The target is a bacterial DUF2007 domain-containing protein, or possibly one domain of it. Its site has two parts: an N-terminal strand carrying positive charges, and a neighbouring helical surface that mixes hydrophobic, acidic and amide side chains. The structures and effects we discuss are all computed, and none has been checked by experiment.

Here is the target: MKRIFTGPSLEAKRLCAELMEIGIRPVERSDHNSSVMGGFTASIPDQVMLFITEEQFEKAAPIINAFMQEQQG

And here is the starting nanobody, numbered sequentially like the target: QVQLQESGGGLVQPGGSLRLSCAASGSSLDIYIFGWYRQAPGKQREQVATILLSGSTNYADSVKGRFTISRDNAKNTVYLQMNSLKPEDTAVYYCNALFFDEDTDASNSWGQGTQVTVSS

The binder's CDR3 runs along the target's Lys2, Arg3 and Ile4 and reaches onto the helical surface, where CDR1, CDR2 and framework residues join it. Each candidate is made from, and compared with, the best design so far, our parent sequence.

We begin with p.Ile33Val and p.Leu98Ser, which together are expected to weaken the complex. In the parent, the binder's Ile33 in CDR1 rests on the target's Ala61 and Asn65, and Leu98 in CDR3 covers the target's Phe57, Ile64 and Asn65. Both replacements remove hydrophobic bulk, a plausible cost, although this candidate has no reliable pose to inspect.

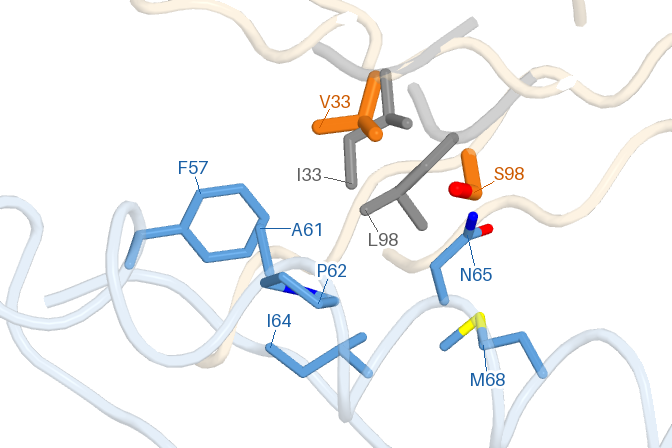
The replacements p.Leu98Ser and p.Ile33Val, laid onto the parent's pose near target Phe57, Ala61, Ile64 and Asn65, with old side chains gray, new ones orange and target residues blue. Throughout, dashed lines are the polar contacts of just the one model drawn; the description keeps to bonds found in a majority of the models.

The short version for p.Ser54Tyr with p.Leu98Asn: likely worse binding. The binder's Ser54 in CDR2 only grazes the target's Glu58, and the new complex cannot be placed with confidence. A polar amide may suit the greasy patch under the binder's position 98 poorly, but the bulky tyrosine could also be responsible.

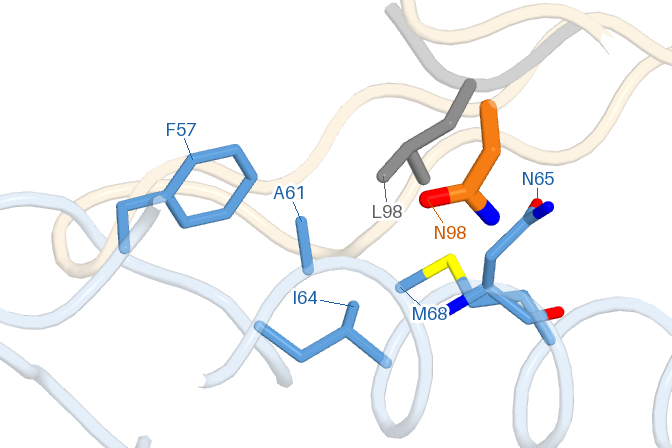
The replacement p.Leu98Asn, laid onto the parent's pose near target Phe57, Ile64 and Asn65.

After p.Asn108Tyr and p.Ser109Phe, both in CDR3, the binder is predicted to hold on more loosely. Its Asn108 hydrogen-bonds to the target's Asn65 and Gln72 and lies against Met68, while its Ser109 just brushes Gln72. Adjacent aromatic rings may be too much to fit here, though the resulting pose is too uncertain to tell.

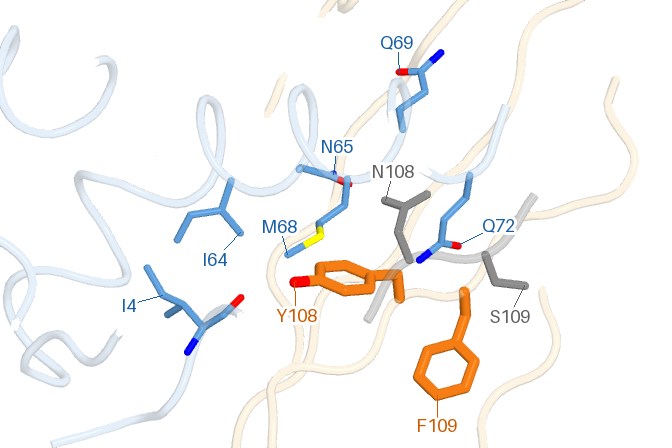
The replacements p.Asn108Tyr and p.Ser109Phe, with target Asn65, Met68 and Gln72.

The p.Leu52Ile, p.Phe100Asp candidate is modelled to bind about as tightly as the parent. In CDR2, isoleucine makes only light contact with the target's Glu58, where leucine packs. In CDR3, aspartate gives up phenylalanine's contact with the target's Phe57 but forms a salt bridge with Lys2. Gains and losses appear to cancel, and the parent stays.

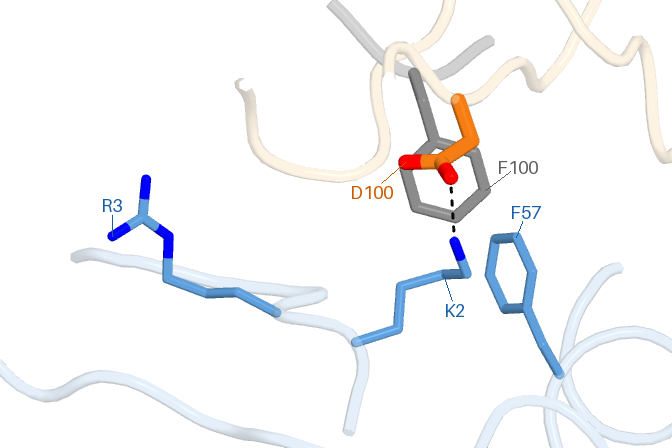
The replacement p.Phe100Asp, with target Lys2, Arg3 and Phe57.

With p.Leu98Met and p.Asp105Trp, we expect the binder to bind less strongly. No dependable pose emerges. Tryptophan cannot keep the salt bridge from the binder's Asp105 in CDR3 to the target's Arg3, and flexible methionine may fit the target's Phe57 and Ile64 less neatly than leucine. We cannot separate these effects.

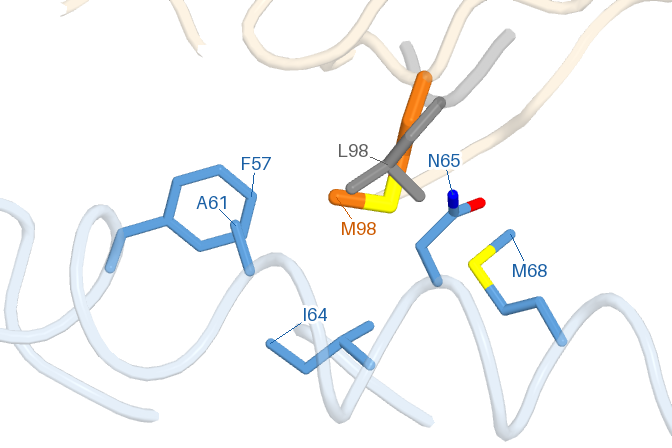
The replacement p.Leu98Met, with target Phe57, Ile64 and Asn65.

Next, p.Ile33Leu with p.Asn108Gln is expected to strengthen the complex. Leucine keeps the contacts with the target's Ala61 and Asn65 and adds Pro62. Glutamine stays on the target's Met68 but loses asparagine's hydrogen bonds, while the binder's framework Tyr37 picks one up with the target's Asn65. Fuller coverage of the helix may explain the gain, and both replacements enter the parent sequence.

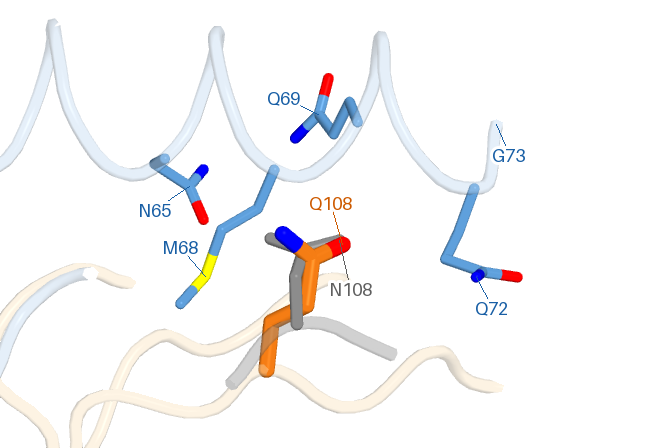
The replacement p.Asn108Gln, with target Asn65, Met68, Gln69 and Gln72.

For p.Leu52Lys with p.Asn96Leu, the forecast is much worse binding. The binder's Leu52 now lies on the target's Glu58 and Pro62, and its Asn96 in CDR3 hydrogen-bonds to the target's Asn65. Lysine might seem a natural partner for glutamate, yet no convincing pose results. Losing leucine's fit, the amide's hydrogen bond, or both could be the reason.

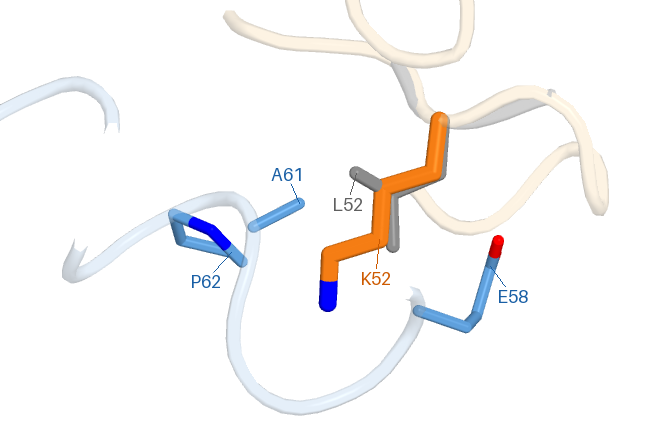
The replacement p.Leu52Lys, laid onto the parent's pose near target Glu58, Ala61 and Pro62.

The candidate carrying p.Ser54Gly and p.Phe100Gly is computed to bind far less tightly. In this parent, the binder's Ser54 hydrogen-bonds to the target's Glu58, and its Phe100 spans the target's Lys2 and Phe57. Glycines remove both side chains and may loosen both loops, which would fit the lack of a settled pose.

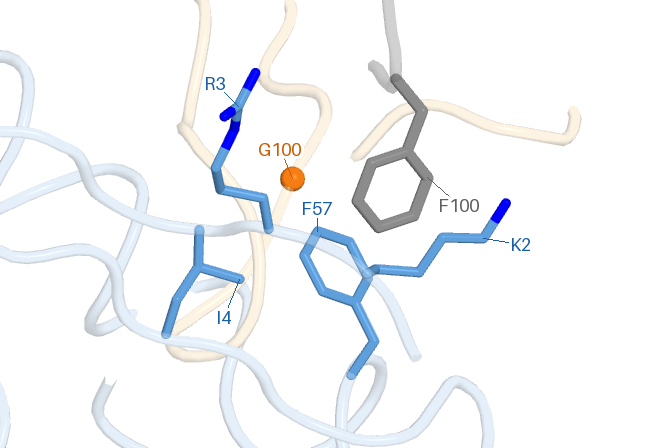
The replacement p.Phe100Gly, laid onto the parent's pose near target Lys2 and Phe57.

If we make p.Tyr32Val and p.Ser54Ala, the binder is predicted to bind about as strongly as before. Valine in CDR1 still touches the target's Phe57, as tyrosine does, and alanine hydrogen-bonds to the target's Glu58 through its backbone. Neither the ring nor the serine hydroxyl seems essential here. We keep the parent.

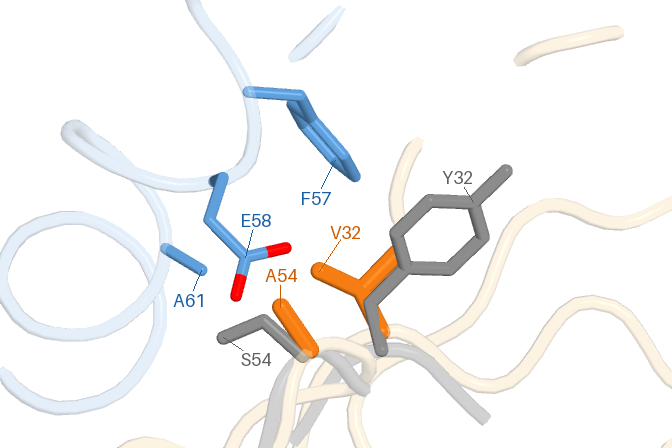
The replacements p.Tyr32Val and p.Ser54Ala, with target Phe57, Glu58 and Ala61.

Together, p.Leu33Pro and p.Asp105Asn are expected to weaken the complex greatly. Proline lacks leucine's reach toward the target's Ala61, Pro62 and Asn65, and may distort the backbone. Asparagine removes the charge that pairs with the target's Arg3. With the pose unresolved, these remain inferences.

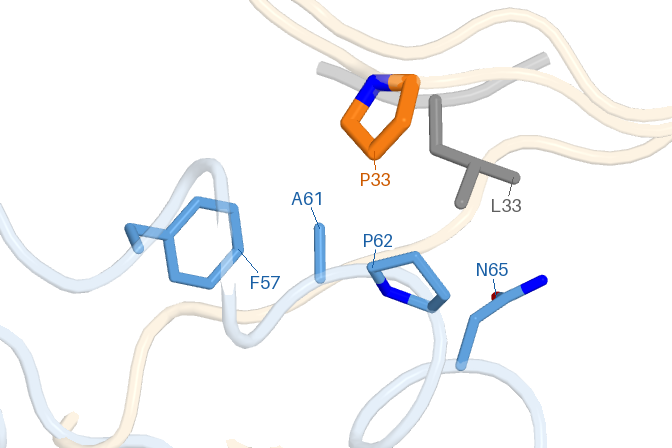
The replacement p.Leu33Pro, laid onto the parent's pose near target Ala61, Pro62 and Asn65.

In brief, for p.Leu33Tyr with p.Leu53Asn: probably worse binding, by prediction. The binder's Leu53 in CDR2 hardly meets the target's Glu58, whereas its Leu33 sits directly on the helix. Tyrosine may be too large for that seat, but we have no trustworthy pose to confirm it.

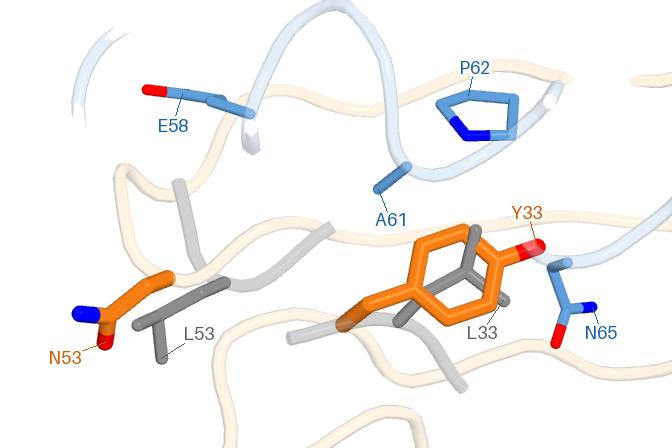
The replacements p.Leu33Tyr and p.Leu53Asn, with target Glu58, Ala61, Pro62 and Asn65.

After p.Phe100Leu and p.Gln108Leu, the modelled binder holds on more tightly than the parent. Leu100 preserves phenylalanine's contacts with the target's Lys2 and Phe57. Leu108 keeps glutamine's contact with the target's Met68 and extends to Gln69. An aliphatic side chain plausibly suits methionine better than an amide does, though the credit belongs to the pair. Both are carried forward.

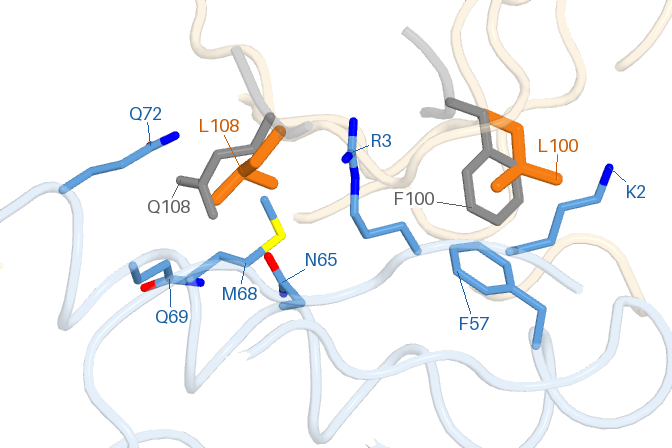
The replacements p.Gln108Leu and p.Phe100Leu, with target Lys2, Phe57, Met68 and Gln69.

The complex with the p.Asp105Trp, p.Ser107Tyr candidate is predicted to be less tight. Tryptophan still leans on the target's Arg3, but the salt bridge goes and no new partner appears. At the binder's position 107 in CDR3, tyrosine only skims the target's Met68, as serine does. The extra bulk seems to buy nothing.

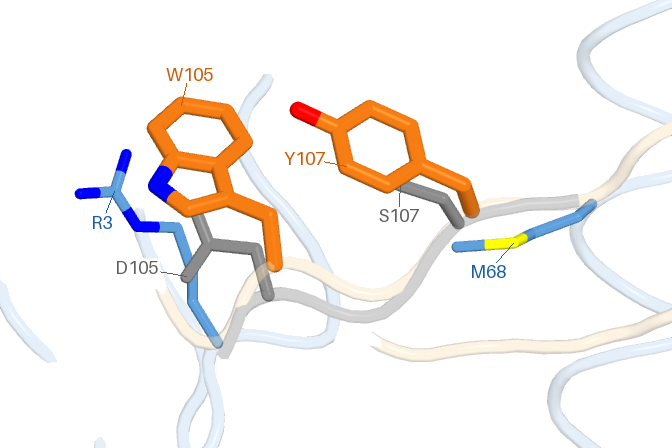
The replacements p.Asp105Trp and p.Ser107Tyr, with target Arg3 and Met68.

With p.Leu52His alone, the binder is expected to bind far less strongly. Histidine stays on the target's Glu58 and even hydrogen-bonds to its backbone. However, leucine's contact with the target's Pro62 disappears, as does the backbone hydrogen bond from the binder's Ser54 to that glutamate. This single replacement suggests that a new polar bond here cannot make up for an aliphatic fit.

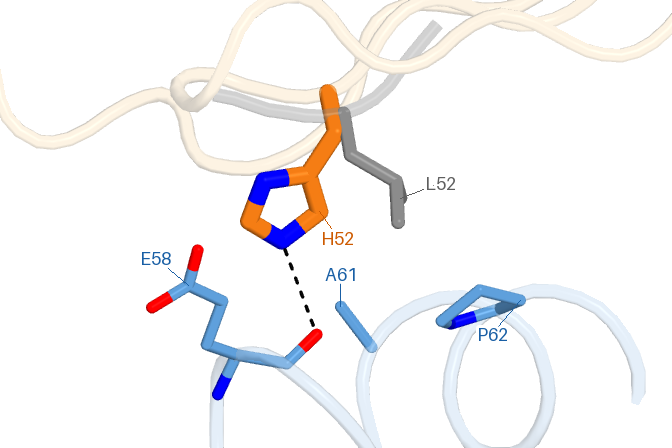
The replacement p.Leu52His, with target Glu58, Ala61 and Pro62.

On its own, p.Thr104Asp is predicted to strengthen the complex. Threonine in CDR3 simply rests against the target's Lys2. Aspartate keeps that contact, adds a salt bridge to it, and forms a backbone-to-backbone hydrogen bond with the target's Arg3. Complementary charge and strand pairing probably reinforce each other, and this candidate becomes the parent sequence.

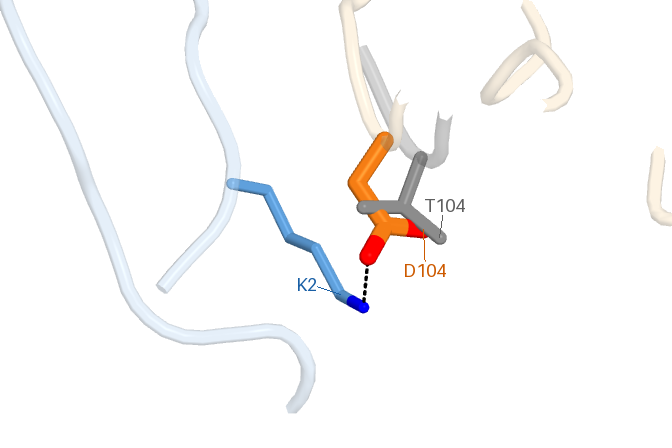
The replacement p.Thr104Asp, with target Lys2.

The computed verdict on p.Asp105Tyr with p.Ser107Gln: likely better binding. Aspartate's salt bridge to the target's Arg3 is lost, but tyrosine lies along Arg3, Ile4 and Phe5 and hydrogen-bonds to the backbone of Thr6, a reach tryptophan does not show. Glutamine, like serine, scarcely contacts the target's Met68. The contacts point to tyrosine, although it is not tested alone. We carry both forward.

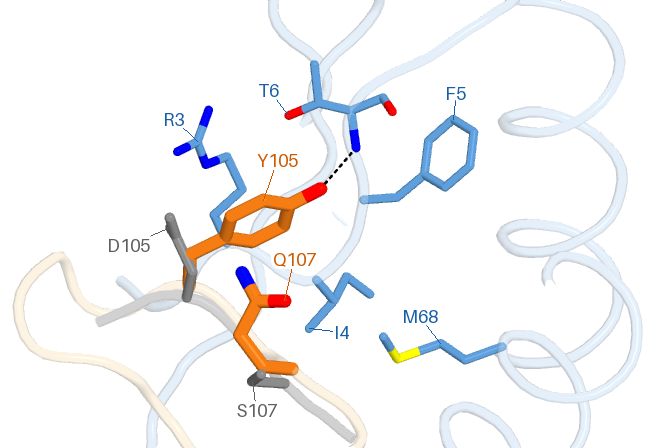
The replacements p.Asp105Tyr and p.Ser107Gln, with target Arg3, Ile4, Phe5, Thr6 and Met68.

After p.Leu33Ile and p.Asn96Ile, the predicted grip is far looser than the parent's. The binder's Ile33 loses leucine's contact with the target's Pro62, and Ile96 trades asparagine's hydrogen bond to the target's Asn65 for a glancing touch. The binder's Tyr32 and Tyr37 also lose hydrogen bonds, to the target's Glu54 and Gln69 respectively, so the disturbance seems to spread.

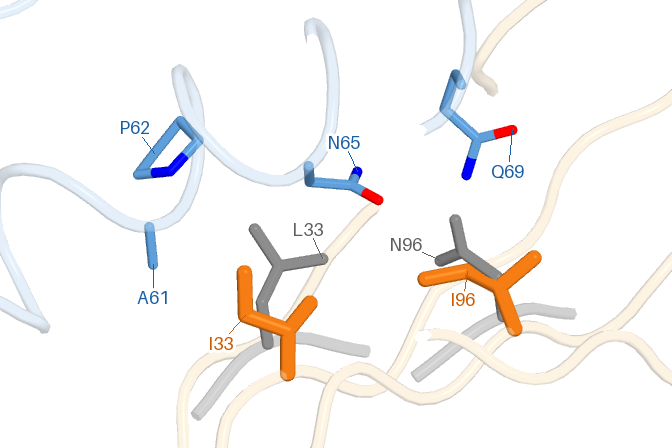
The replacements p.Leu33Ile and p.Asn96Ile, with target Ala61, Pro62, Asn65 and Gln69.

The best design overall therefore carries p.Ile33Leu, p.Phe100Leu, p.Thr104Asp, p.Asp105Tyr, p.Ser107Gln and p.Asn108Leu. It has a confidently modelled interface and is predicted to bind far better than the start.

Here is its sequence: QVQLQESGGGLVQPGGSLRLSCAASGSSLDIYLFGWYRQAPGKQREQVATILLSGSTNYADSVKGRFTISRDNAKNTVYLQMNSLKPEDTAVYYCNALFLDEDDYAQLSWGQGTQVTVSS

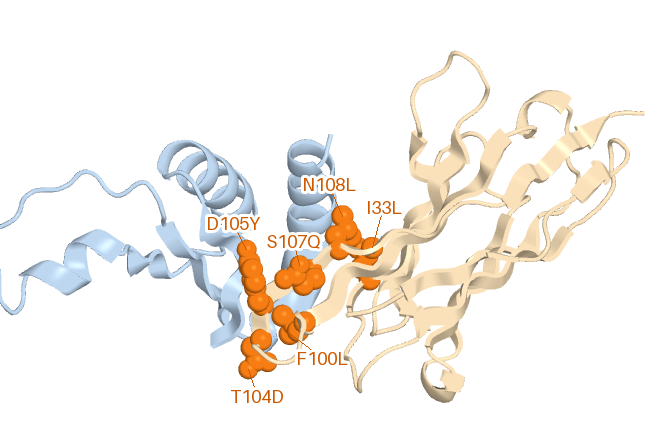
The whole final complex, with the target pale blue, the binder pale orange and side chains that differ from the start as orange spheres.

So what does this target want? Along its strand, the predictions favor backbone pairing with Arg3, an acidic side chain at binder position 104 facing Lys2, and a tyrosine at binder position 105 reaching toward Thr6. Over its helical surface they favor leucines: at binder positions 33 and 52 against the target's Pro62, at 98 and 100 against Phe57, and at 108 against Met68. The target's Asn65 and Gln69 appear to want hydrogen-bonding partners, which the binder's Tyr37 and Asn96 supply.

The predictions argue most directly against histidine at binder position 52. They also discourage replacing the binder's Leu98, making position 96 hydrophobic, putting proline or tyrosine at 33, placing tryptophan at 105, and stripping loop contacts down to glycine. Those warnings come from paired replacements, so each is less certain.